The target was a ClbS/DfsB family four-helix bundle protein from the Terrabacteria group.

Target sequence: MSSVKDTFDSLRMEFNLWQGLLVNCKDKPDNCSQDDNWTLKDVLAHLTSWQEVTLARLVAARLKEEPEYPAWFPGVDPETDEETNKVNAAIYKIYKDQSLSNVKNEWEQRFSEILLVCSLISEDEFSEPGKYQWLNGYPLVAVIEGTLGHHREHRDLITGKKNPSQ

Starting nanobody sequence: EVQLVESGGGLVQPGGSLRLSCVGSGRLTYAYTLGWYRQAPGQEPEFLARIATSGSTDYADSVKGRFTISRDLAKSTVYLQMDYLKPEDTAVYYCNAVRIEPLREAWGQGTQVTVSS

A model of the two together, with the target as the first chain:
């Protein structure tokens, strides 16, 4: 029970940290590239595409139905680096001609939608294991832990804060 | 892809202690929920302990107060400190790493813990 509340508190904090990062990058977005291969826009497009999957899972839980995944999603999570690279390439193709501003706005809207949908689901439903076959029986809170960890992973890469000591 | 390798198992007397280590190839980041399970012969795997991406920990009632999970992400390692060991703790112990975006799951090969006088 406290784990669900802690996870939500962590997610809200991560959202705030990302918003601060984006403000700090406003004047020189090229300085906020993740690495030689991933611009800030590429990272945001990647994250907001996965927000679609998170929303599909949360909505499916509310409606007691199967998730309706976005077209770029292959129906199951990629299990290998090669499969992941193909998914990443498909996402890149979708967003390559969009502005950073448009991708950022989409990311913010979906983060807000995730928080809203979470507020409509009880803590007991978030905690119950074995209820969602399409999530390999993991409890629904694992979906939130996933987007939290995924956002933190990319933010750490952009800021250079890898494996903070202790 | 991450691969997990456990170590630190062995033979210990009842009341003794062991510390298991699990090292991930590549980097275990905050994106992973890390856990420990055990399996005795002919039994289903038993959940023991988990440390979530948020840092929150969770324990099975059978080991609460005796076992402690911790992680050192700089070393890509998760630990299980096991105190006050009992013969019924005898099992193969597995570490596990799970992330959701994408959903990936890795298991170690297991390390034998035997509690016997």
């Amino acid at each position: 029970m406290s784990s669900v509340k802690d996870t939500f508190d962590s997610l809200r904090m991560e959202f705030n940290l990302w918003q601060g990062l984006l403000v700090n990058c406003k004047d020189k977005p090229d300085n906020c590239s993740q690495d030689d291969n991933w611009t800030l826009k590429d990272v945001l497009a990647h994250l907001t595409s996965w927000q679609e999957v998170t929303l599909a899972r949360l909505v499916a839980a509310r409606l007691k139905e199967e998730p309706e995944y976005p077209a770029w999603f292959p129906g199951v999570d990629p299990e290998t680096d090669e499969e992941t690279n193909k998914v990443n390439a498909a996402i890149y193709k979708i967003y390559k001609d969009q502005s950073l501003s448009n991708v950022k706005n989409e990311w913010e809207q979906r983060f807000s939608e995730i928080l809203l949908v979470c507020s409509l689901i009880s803590e007991d439903e978030f905690s119950e294991p074995g209820k969602y076959q399409w999530l390999n029986g993991y409890p629904l809170v694992a979906v939130i832990e996933g987007t939290l960890g995924h956002h933190r992973e990319h933010r750490d890469l952009i800021t250079g804060k890898k494996n903070p000591s202790q | 892809e991450v691969q997990l390798v456990e170590s630190g198992g062995g033979l210990v007397q009842p009341g003794g202690s062991l510390r298991l280590s699990c090292v991930g190839s590549g980097r275990l980041t905050y994106a992973y929920t890390l856990g420990w399970y055990r399996q005795a012969p002919g039994q289903e795997p038993e959940f023991l302990a988990r440390i979530a991406t948020s840092g929150s920990t969770d324990y099975a009632d059978s080991v609460k107060g005796r076992f402690t999970i911790s992680r050192d992400l700089a070393k890509s390692t998760v630990y299980l400190q096991m105190d006050y060991l009992k013969p019924e703790d005898t099992a193969v112990y597995y570490c596990n790493a799970v992330r959701i975006e994408p959903l990936r799951e890795a298991w170690g090969q297991g390390t034998q813990v035997t509690v016997s006088s």

All structures and effects on binding described here were computed, and none has been tested by experiment.

The first mutant was p.Tyr30Lys/p.Ile100Leu/p.Glu101Leu, numbering each chain sequentially. In the binder's CDR1, Tyr30 lay against target Arg152 and Pro164. In CDR3, Ile100 covered target Ala142 and Gly146, while Glu101 sat among Trp50, Gly146, Thr147 and His150 of the target, hydrogen bonding to Thr54 and His150. This binder was predicted to engage the target far less tightly than the parent sequence, meaning the best design so far. It could not be placed reliably. Losing the glutamate's hydrogen bonds was a plausible cause, though not an isolated one.

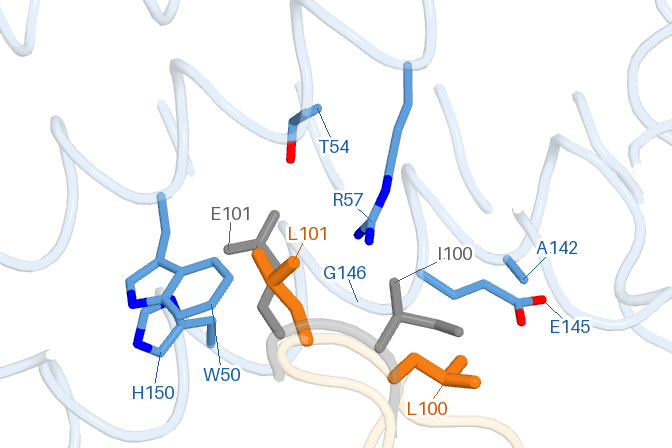
p.Glu101Leu and p.Ile100Leu near target Trp50, Thr54, Ala142 and His150, with old side chains gray, new ones orange and target residues blue. Here and below, any dashes link polar atoms that lie close in one sampled model; a bond that most other predictions lack is treated as absent in the text.

The mutant p.Val98Glu/p.Glu101Pro/p.Glu105Asp replaced the same glutamate and two CDR3 residues that met target Tyr138, Val98 by packing and Glu105 by a hydrogen bond. Predicted binding was greatly weakened relative to the parent sequence. No dependable pose emerged; proline may have both removed polar contacts and distorted the loop.

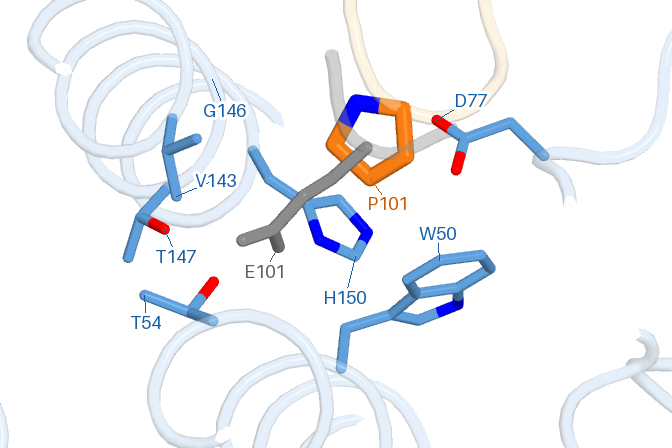
p.Glu101Pro near target Trp50, Thr54 and His150.

In p.Thr53Tyr/p.Leu103Ala, the original CDR2 threonine grazed target Glu145, Leu148 and Arg152. The CDR3 leucine rested against target Asp77, Asn136 and Tyr138, its backbone hydrogen bonded to Asp77. With both substitutions, the modelled binder appeared to bind far less tightly. Its placement was uncertain, and either crowding by tyrosine or lost leucine packing could have been responsible.

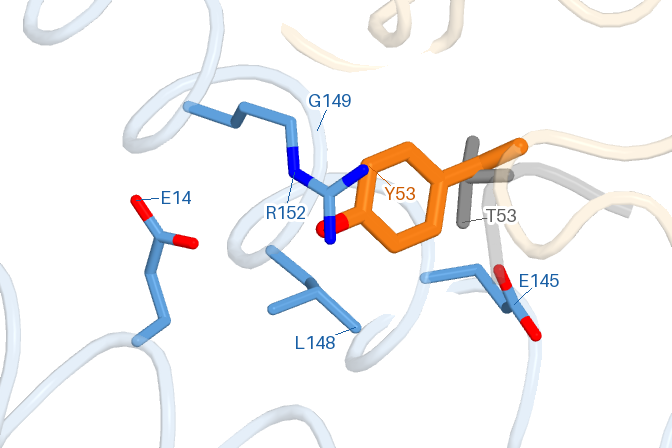
p.Thr53Tyr near target Glu145, Leu148 and Arg152.

Next came p.Ala52Asn, at a CDR2 alanine that only brushed target Glu145. This binder was expected to bind about as strongly as the parent sequence, which was kept. Asn52 packed against target Glu145 and hydrogen bonded to it and Ser2, but binder Glu1 lost its backbone bond to target Asp81, perhaps offsetting the gain.

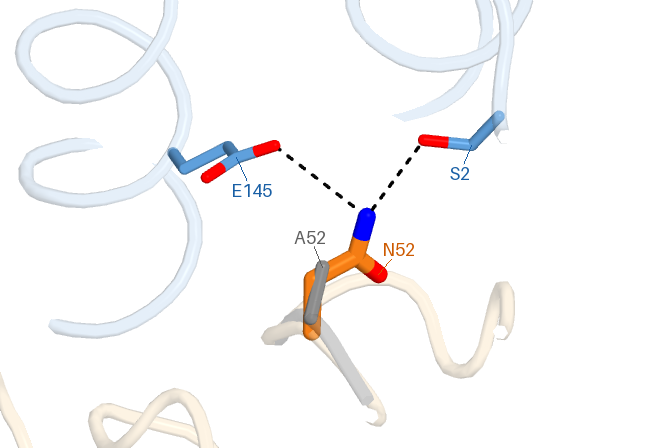
p.Ala52Asn beside target Ser2 and Glu145.

The substitution p.Arg27Thr shortened a CDR1 residue that lay against target Asn163 and hydrogen bonded to it. The binder bearing it was predicted to engage the target about as tightly as the parent sequence. Thr27 hardly reached Asn163. Binder Glu101 gained a bond to the backbone of target Thr147, while binder Glu1 and Ile100 lost contacts. The substitution was not kept.

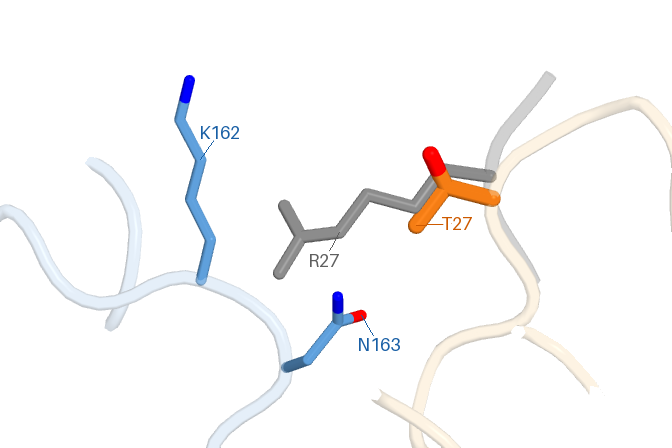
p.Arg27Thr beside target Lys162 and Asn163.

With p.Arg27His, that same partner of target Asn163 became histidine. Computed binding was essentially unchanged, and the parent sequence stood. His27 made no lasting contact, although binder Thr33 gained a hydrogen bond to target Glu145. Both replacements suggested that the arginine's contact was dispensable.

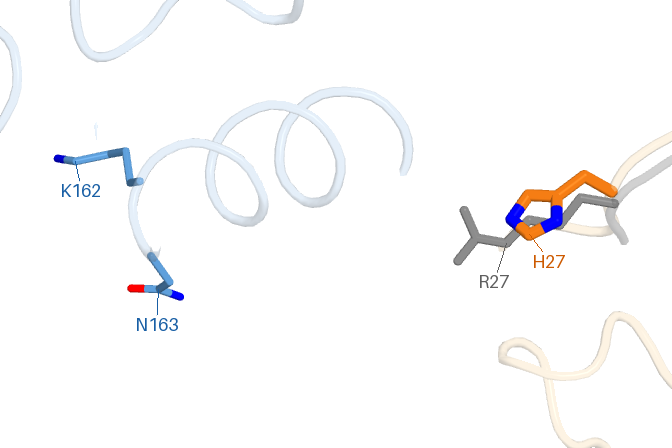
p.Arg27His beside target Lys162 and Asn163.

The mutant p.Ile100Ser/p.Arg104Thr removed the isoleucine over target Ala142 and Gly146, along with a CDR3 arginine that formed a salt bridge to target Asp81 and hydrogen bonds to Thr84 and the Thr80 backbone. In the model, this binder appeared to bind less tightly. Without a trustworthy pose, I could only infer that the shorter side chains gave up nonpolar packing, polar reach or both.

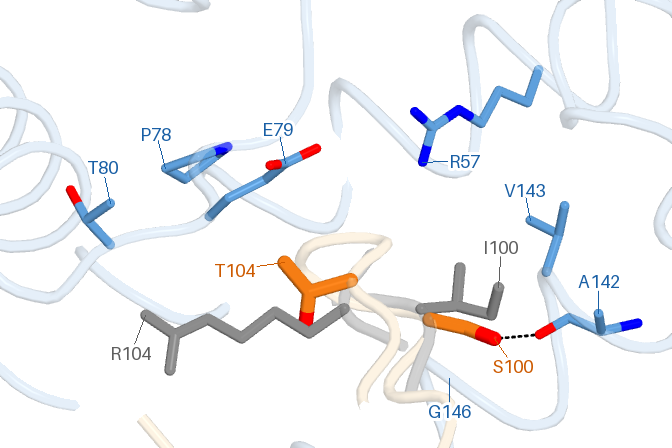
p.Ile100Ser/p.Arg104Thr near target Thr80, Ala142 and Gly146.

The substitution p.Pro102Tyr altered a CDR3 proline nestled against target Trp50, Asp77 and Pro78. This binder was predicted to bind more weakly than the parent sequence. Tyrosine kept those partners and added target Thr84, but contacts shifted elsewhere: binder Glu101 traded its hydrogen bond to target Thr54 for a backbone bond to Arg57, and binder Ala31 left target Gly149. Proline's rigidity probably helped position the neighbouring glutamate.

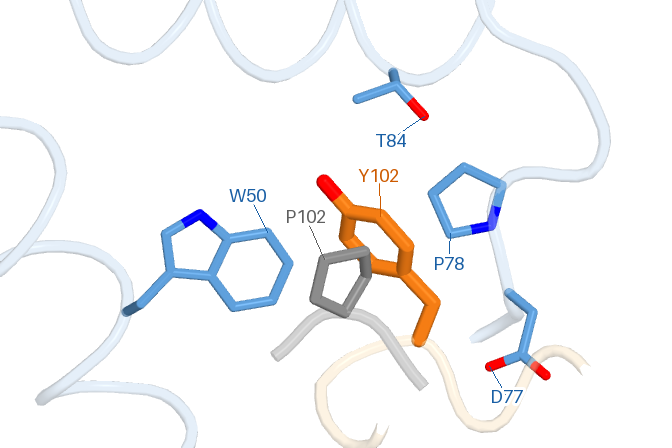
p.Pro102Tyr among target Trp50, Asp77, Pro78 and Thr84.

In p.Leu103Ile, the leucine against target Asp77, Asn136 and Tyr138 gave way to its isomer. The resulting binder was predicted to engage the target more tightly and became the parent sequence. Ile103 kept both the backbone bond and the packing at Asp77 but leaned on target Leu135 in place of Asn136 and Tyr138, while binder Ile100 picked up Tyr138. Branching nearer the backbone seemed to fit this nonpolar patch better.

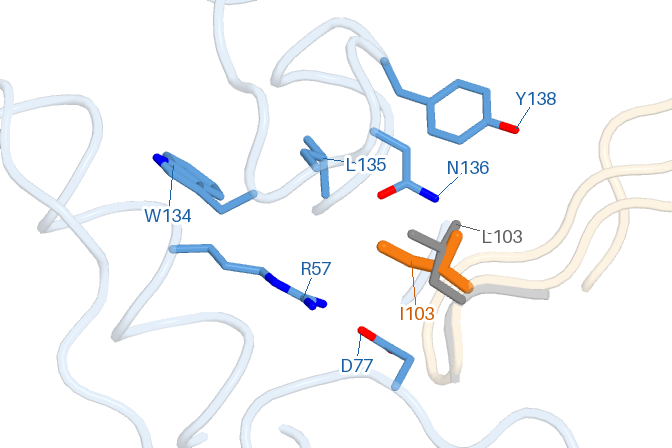
p.Leu103Ile near target Asp77, Leu135, Asn136 and Tyr138.

The mutant p.Ala31His/p.Thr53Tyr/p.Glu101Asn changed a CDR1 alanine on target Gly149, the threonine now against target Leu148, and the glutamate bonded to target Thr54 and His150. Predicted binding fell far below that of the parent sequence. No convincing complex formed. Larger side chains may not have fitted against the helix, and asparagine may have been too short to replace glutamate.

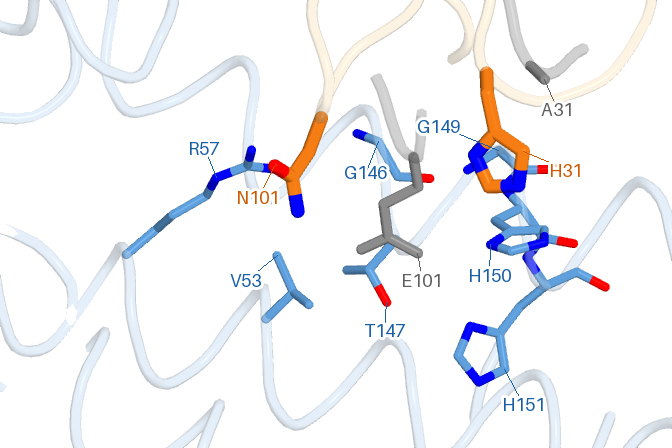
p.Glu101Asn and p.Ala31His laid onto the earlier design's pose, near target Gly146, Gly149 and His150.

The pair p.Tyr30Leu/p.Ala31Asn replaced the CDR1 residues resting on target Arg152 and Gly149, respectively. With it, the modelled binder appeared to bind far less tightly. The pose was unresolved, but this was another setback involving a larger residue 31, consistent with little room opposite the glycine.

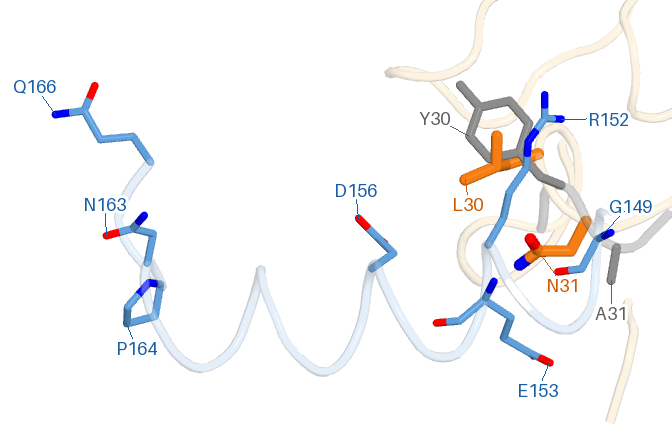
p.Tyr30Leu/p.Ala31Asn near target Gly149, Arg152 and Glu153.

In p.Ser54Asp/p.Ile100Phe, the outgoing CDR2 serine skimmed target Ser10, and the isoleucine touched target Tyr138, Ala142 and Gly146. This binder was expected to bind more strongly than the parent sequence, and both substitutions were carried forward. Phe100 lay against target Tyr138, Ala142 and Glu145, while Asp54 made only glancing contacts with target Ser2, Ser10 and Arg152. Binder Ala31 and Thr53 also gained contacts along the helix. The aromatic ring may have covered its patch better, though the aspartate could also have contributed.

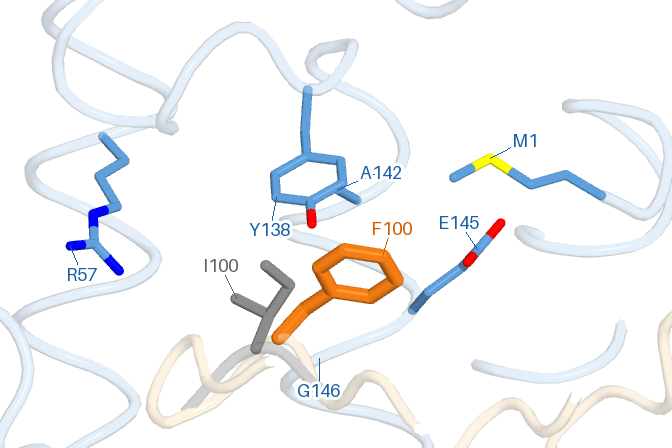
p.Ile100Phe near target Tyr138, Ala142 and Glu145.

The substitution p.Val98Thr introduced a hydroxyl where valine had just grazed target Tyr138. The binder bearing it was predicted to engage the target about as tightly as the parent sequence, which was retained. Thr98 stayed equally peripheral, probably explaining the tolerance, although binder Ile103 gained contact with Tyr138.

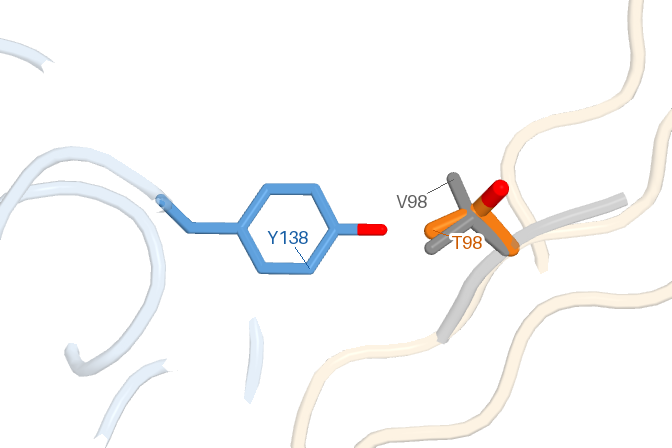
p.Val98Thr beside target Tyr138.

Next, p.Tyr30Arg replaced a ring that now lay against target Arg152 and Asp156. Computed binding was about unchanged, so tyrosine stayed. Arg30 packed against Arg152 and formed a salt bridge with Asp156, but its charge sat close to target Arg152 and Arg155. Attraction and repulsion may have cancelled.

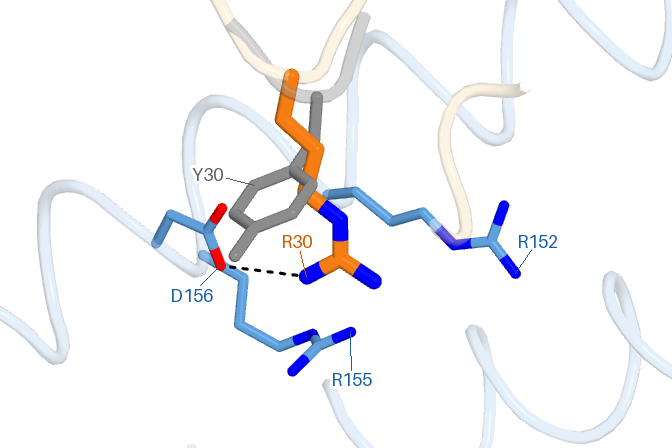
p.Tyr30Arg among target Arg152, Arg155 and Asp156.

The mutant p.Pro102Asp/p.Ile103Pro changed the proline on target Trp50, Asp77 and Pro78 and the isoleucine on target Asp77 and Leu135. The binder appeared, by prediction, to bind far less tightly. Its contacts could not be read with confidence. Proline lacks an amide hydrogen and might have disrupted the backbone bond to Asp77, while the new aspartate could have repelled that same residue.

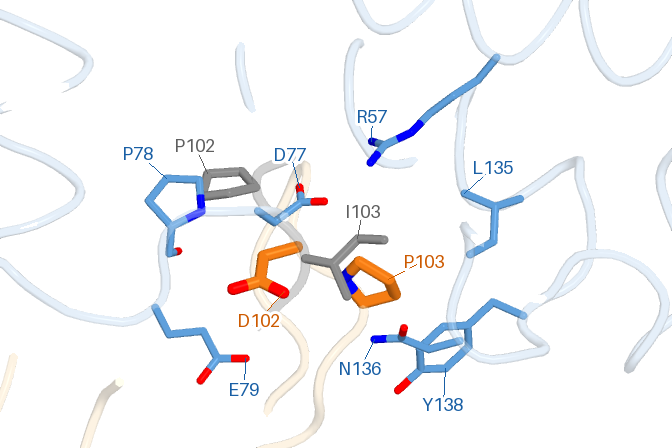
p.Pro102Asp/p.Ile103Pro laid onto the earlier design's pose, near target Asp77, Pro78 and Leu135.

In p.Tyr30Ile/p.Thr53Val/p.Ser56Gly, the tyrosine had touched target Arg152 and Asp156, the threonine had met target Gly149 and made a backbone bond to Arg152, and the CDR2 serine had hydrogen bonded to target Ser2. This binder was predicted to bind more strongly and became the parent sequence. Ile30 packed against target Arg152 and Glu153, Val53 covered target Leu148 and Gly149, and Gly56 only brushed the target's N terminus. Binder Arg71 also no longer sat near the like charge of target Arg152. Better nonpolar packing plausibly outweighed the lost hydrogen bonds, but no single substitution could be credited.

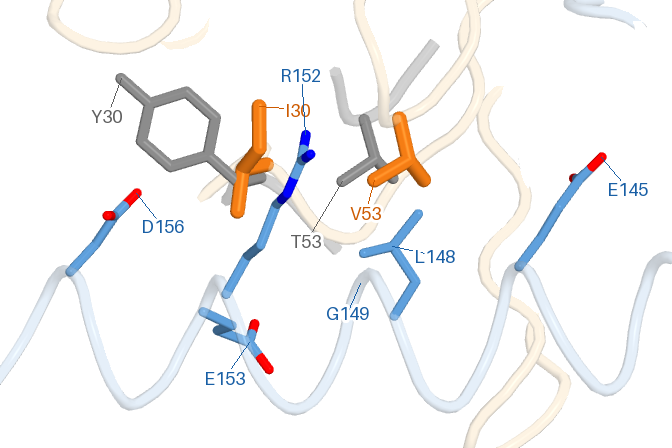
p.Thr53Val and p.Tyr30Ile near target Leu148, Gly149, Arg152 and Glu153.

The mutant p.Arg99Lys/p.Arg104His/p.Glu105Ser altered polar residues in CDR3. Arg99 had formed a salt bridge with target Glu153, Arg104 had hydrogen bonded to target Thr84 and the Pro78 backbone, and Glu105 to target Tyr138. This binder was predicted to engage the target less tightly than the parent sequence. Lys99, His104 and Ser105 scarcely reached target Glu153, Glu79 and Tyr138, respectively, suggesting that side-chain length and geometry mattered as well as charge.

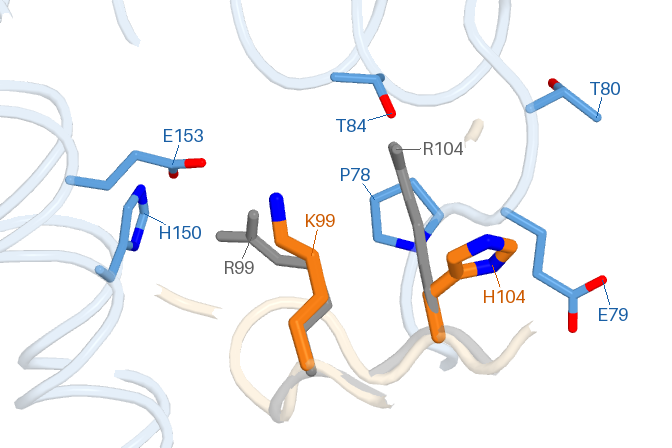
p.Arg104His and p.Arg99Lys near target Pro78, Glu79, Thr84 and Glu153.

The substitution p.Phe100Leu removed the ring lying on target Tyr138 and Ala142. Predicted binding was weakened relative to the parent sequence. Leucine kept both partners, but binder Ile103 lost target Leu135, and binder Glu1 came near the like charge of target Asp81. The larger, flat ring probably supported packing across the whole patch.

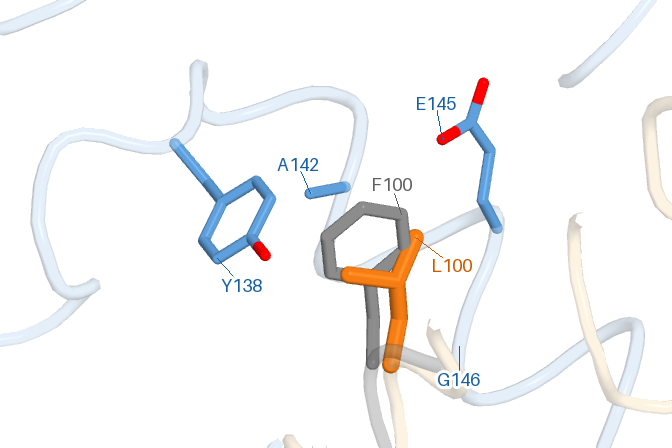
p.Phe100Leu near target Tyr138, Ala142, Glu145 and Gly146.

The best design overall carried p.Tyr30Ile/p.Thr53Val/p.Ser54Asp/p.Ser56Gly/p.Ile100Phe/p.Leu103Ile. It had a confidently modelled interface and was predicted to bind far better than the starting nanobody.

Final sequence: EVQLVESGGGLVQPGGSLRLSCVGSGRLTIAYTLGWYRQAPGQEPEFLARIAVDGGTDYADSVKGRFTISRDLAKSTVYLQMDYLKPEDTAVYYCNAVRFEPIREAWGQGTQVTVSS

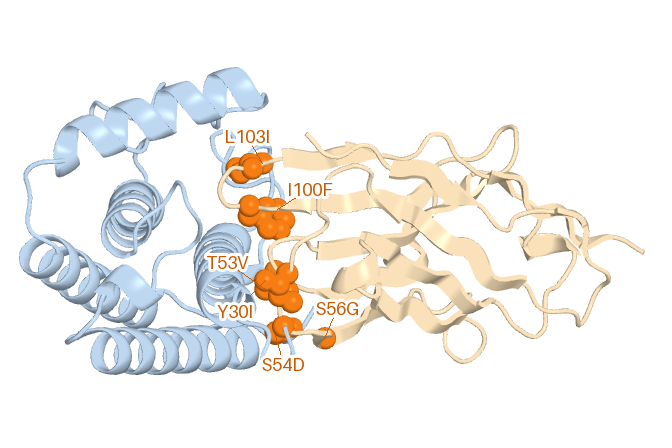
The whole final complex, with the target pale blue, the binder pale orange and side chains that differ from the start as orange spheres.

The predictions favored an interface carried mainly by the binder's CDR3: an aromatic residue at 100 against target Tyr138 and Ala142, glutamate at 101 bonded to target Thr54 and His150, proline at 102 against target Trp50, and isoleucine at 103 on target Asp77 and Leu135. Around these they favored the long polar side chains of binder Arg99, Arg104 and Glu105. Along the target helix from Leu148 to Glu153, they favored alanine at binder position 31 and compact, branched nonpolar residues at 30 and 53. Only the preferences at 100, 102 and 103 were isolated by single substitutions; the others rested on combined changes.

Binder positions 27, 52 and 98 tolerated what was tried, and an added hydrogen bond or salt bridge did not by itself improve predicted binding. The designs to avoid were those that replaced binder Glu101 or Pro102, enlarged residue 31, put tyrosine at 53, or shortened the polar side chains of CDR3.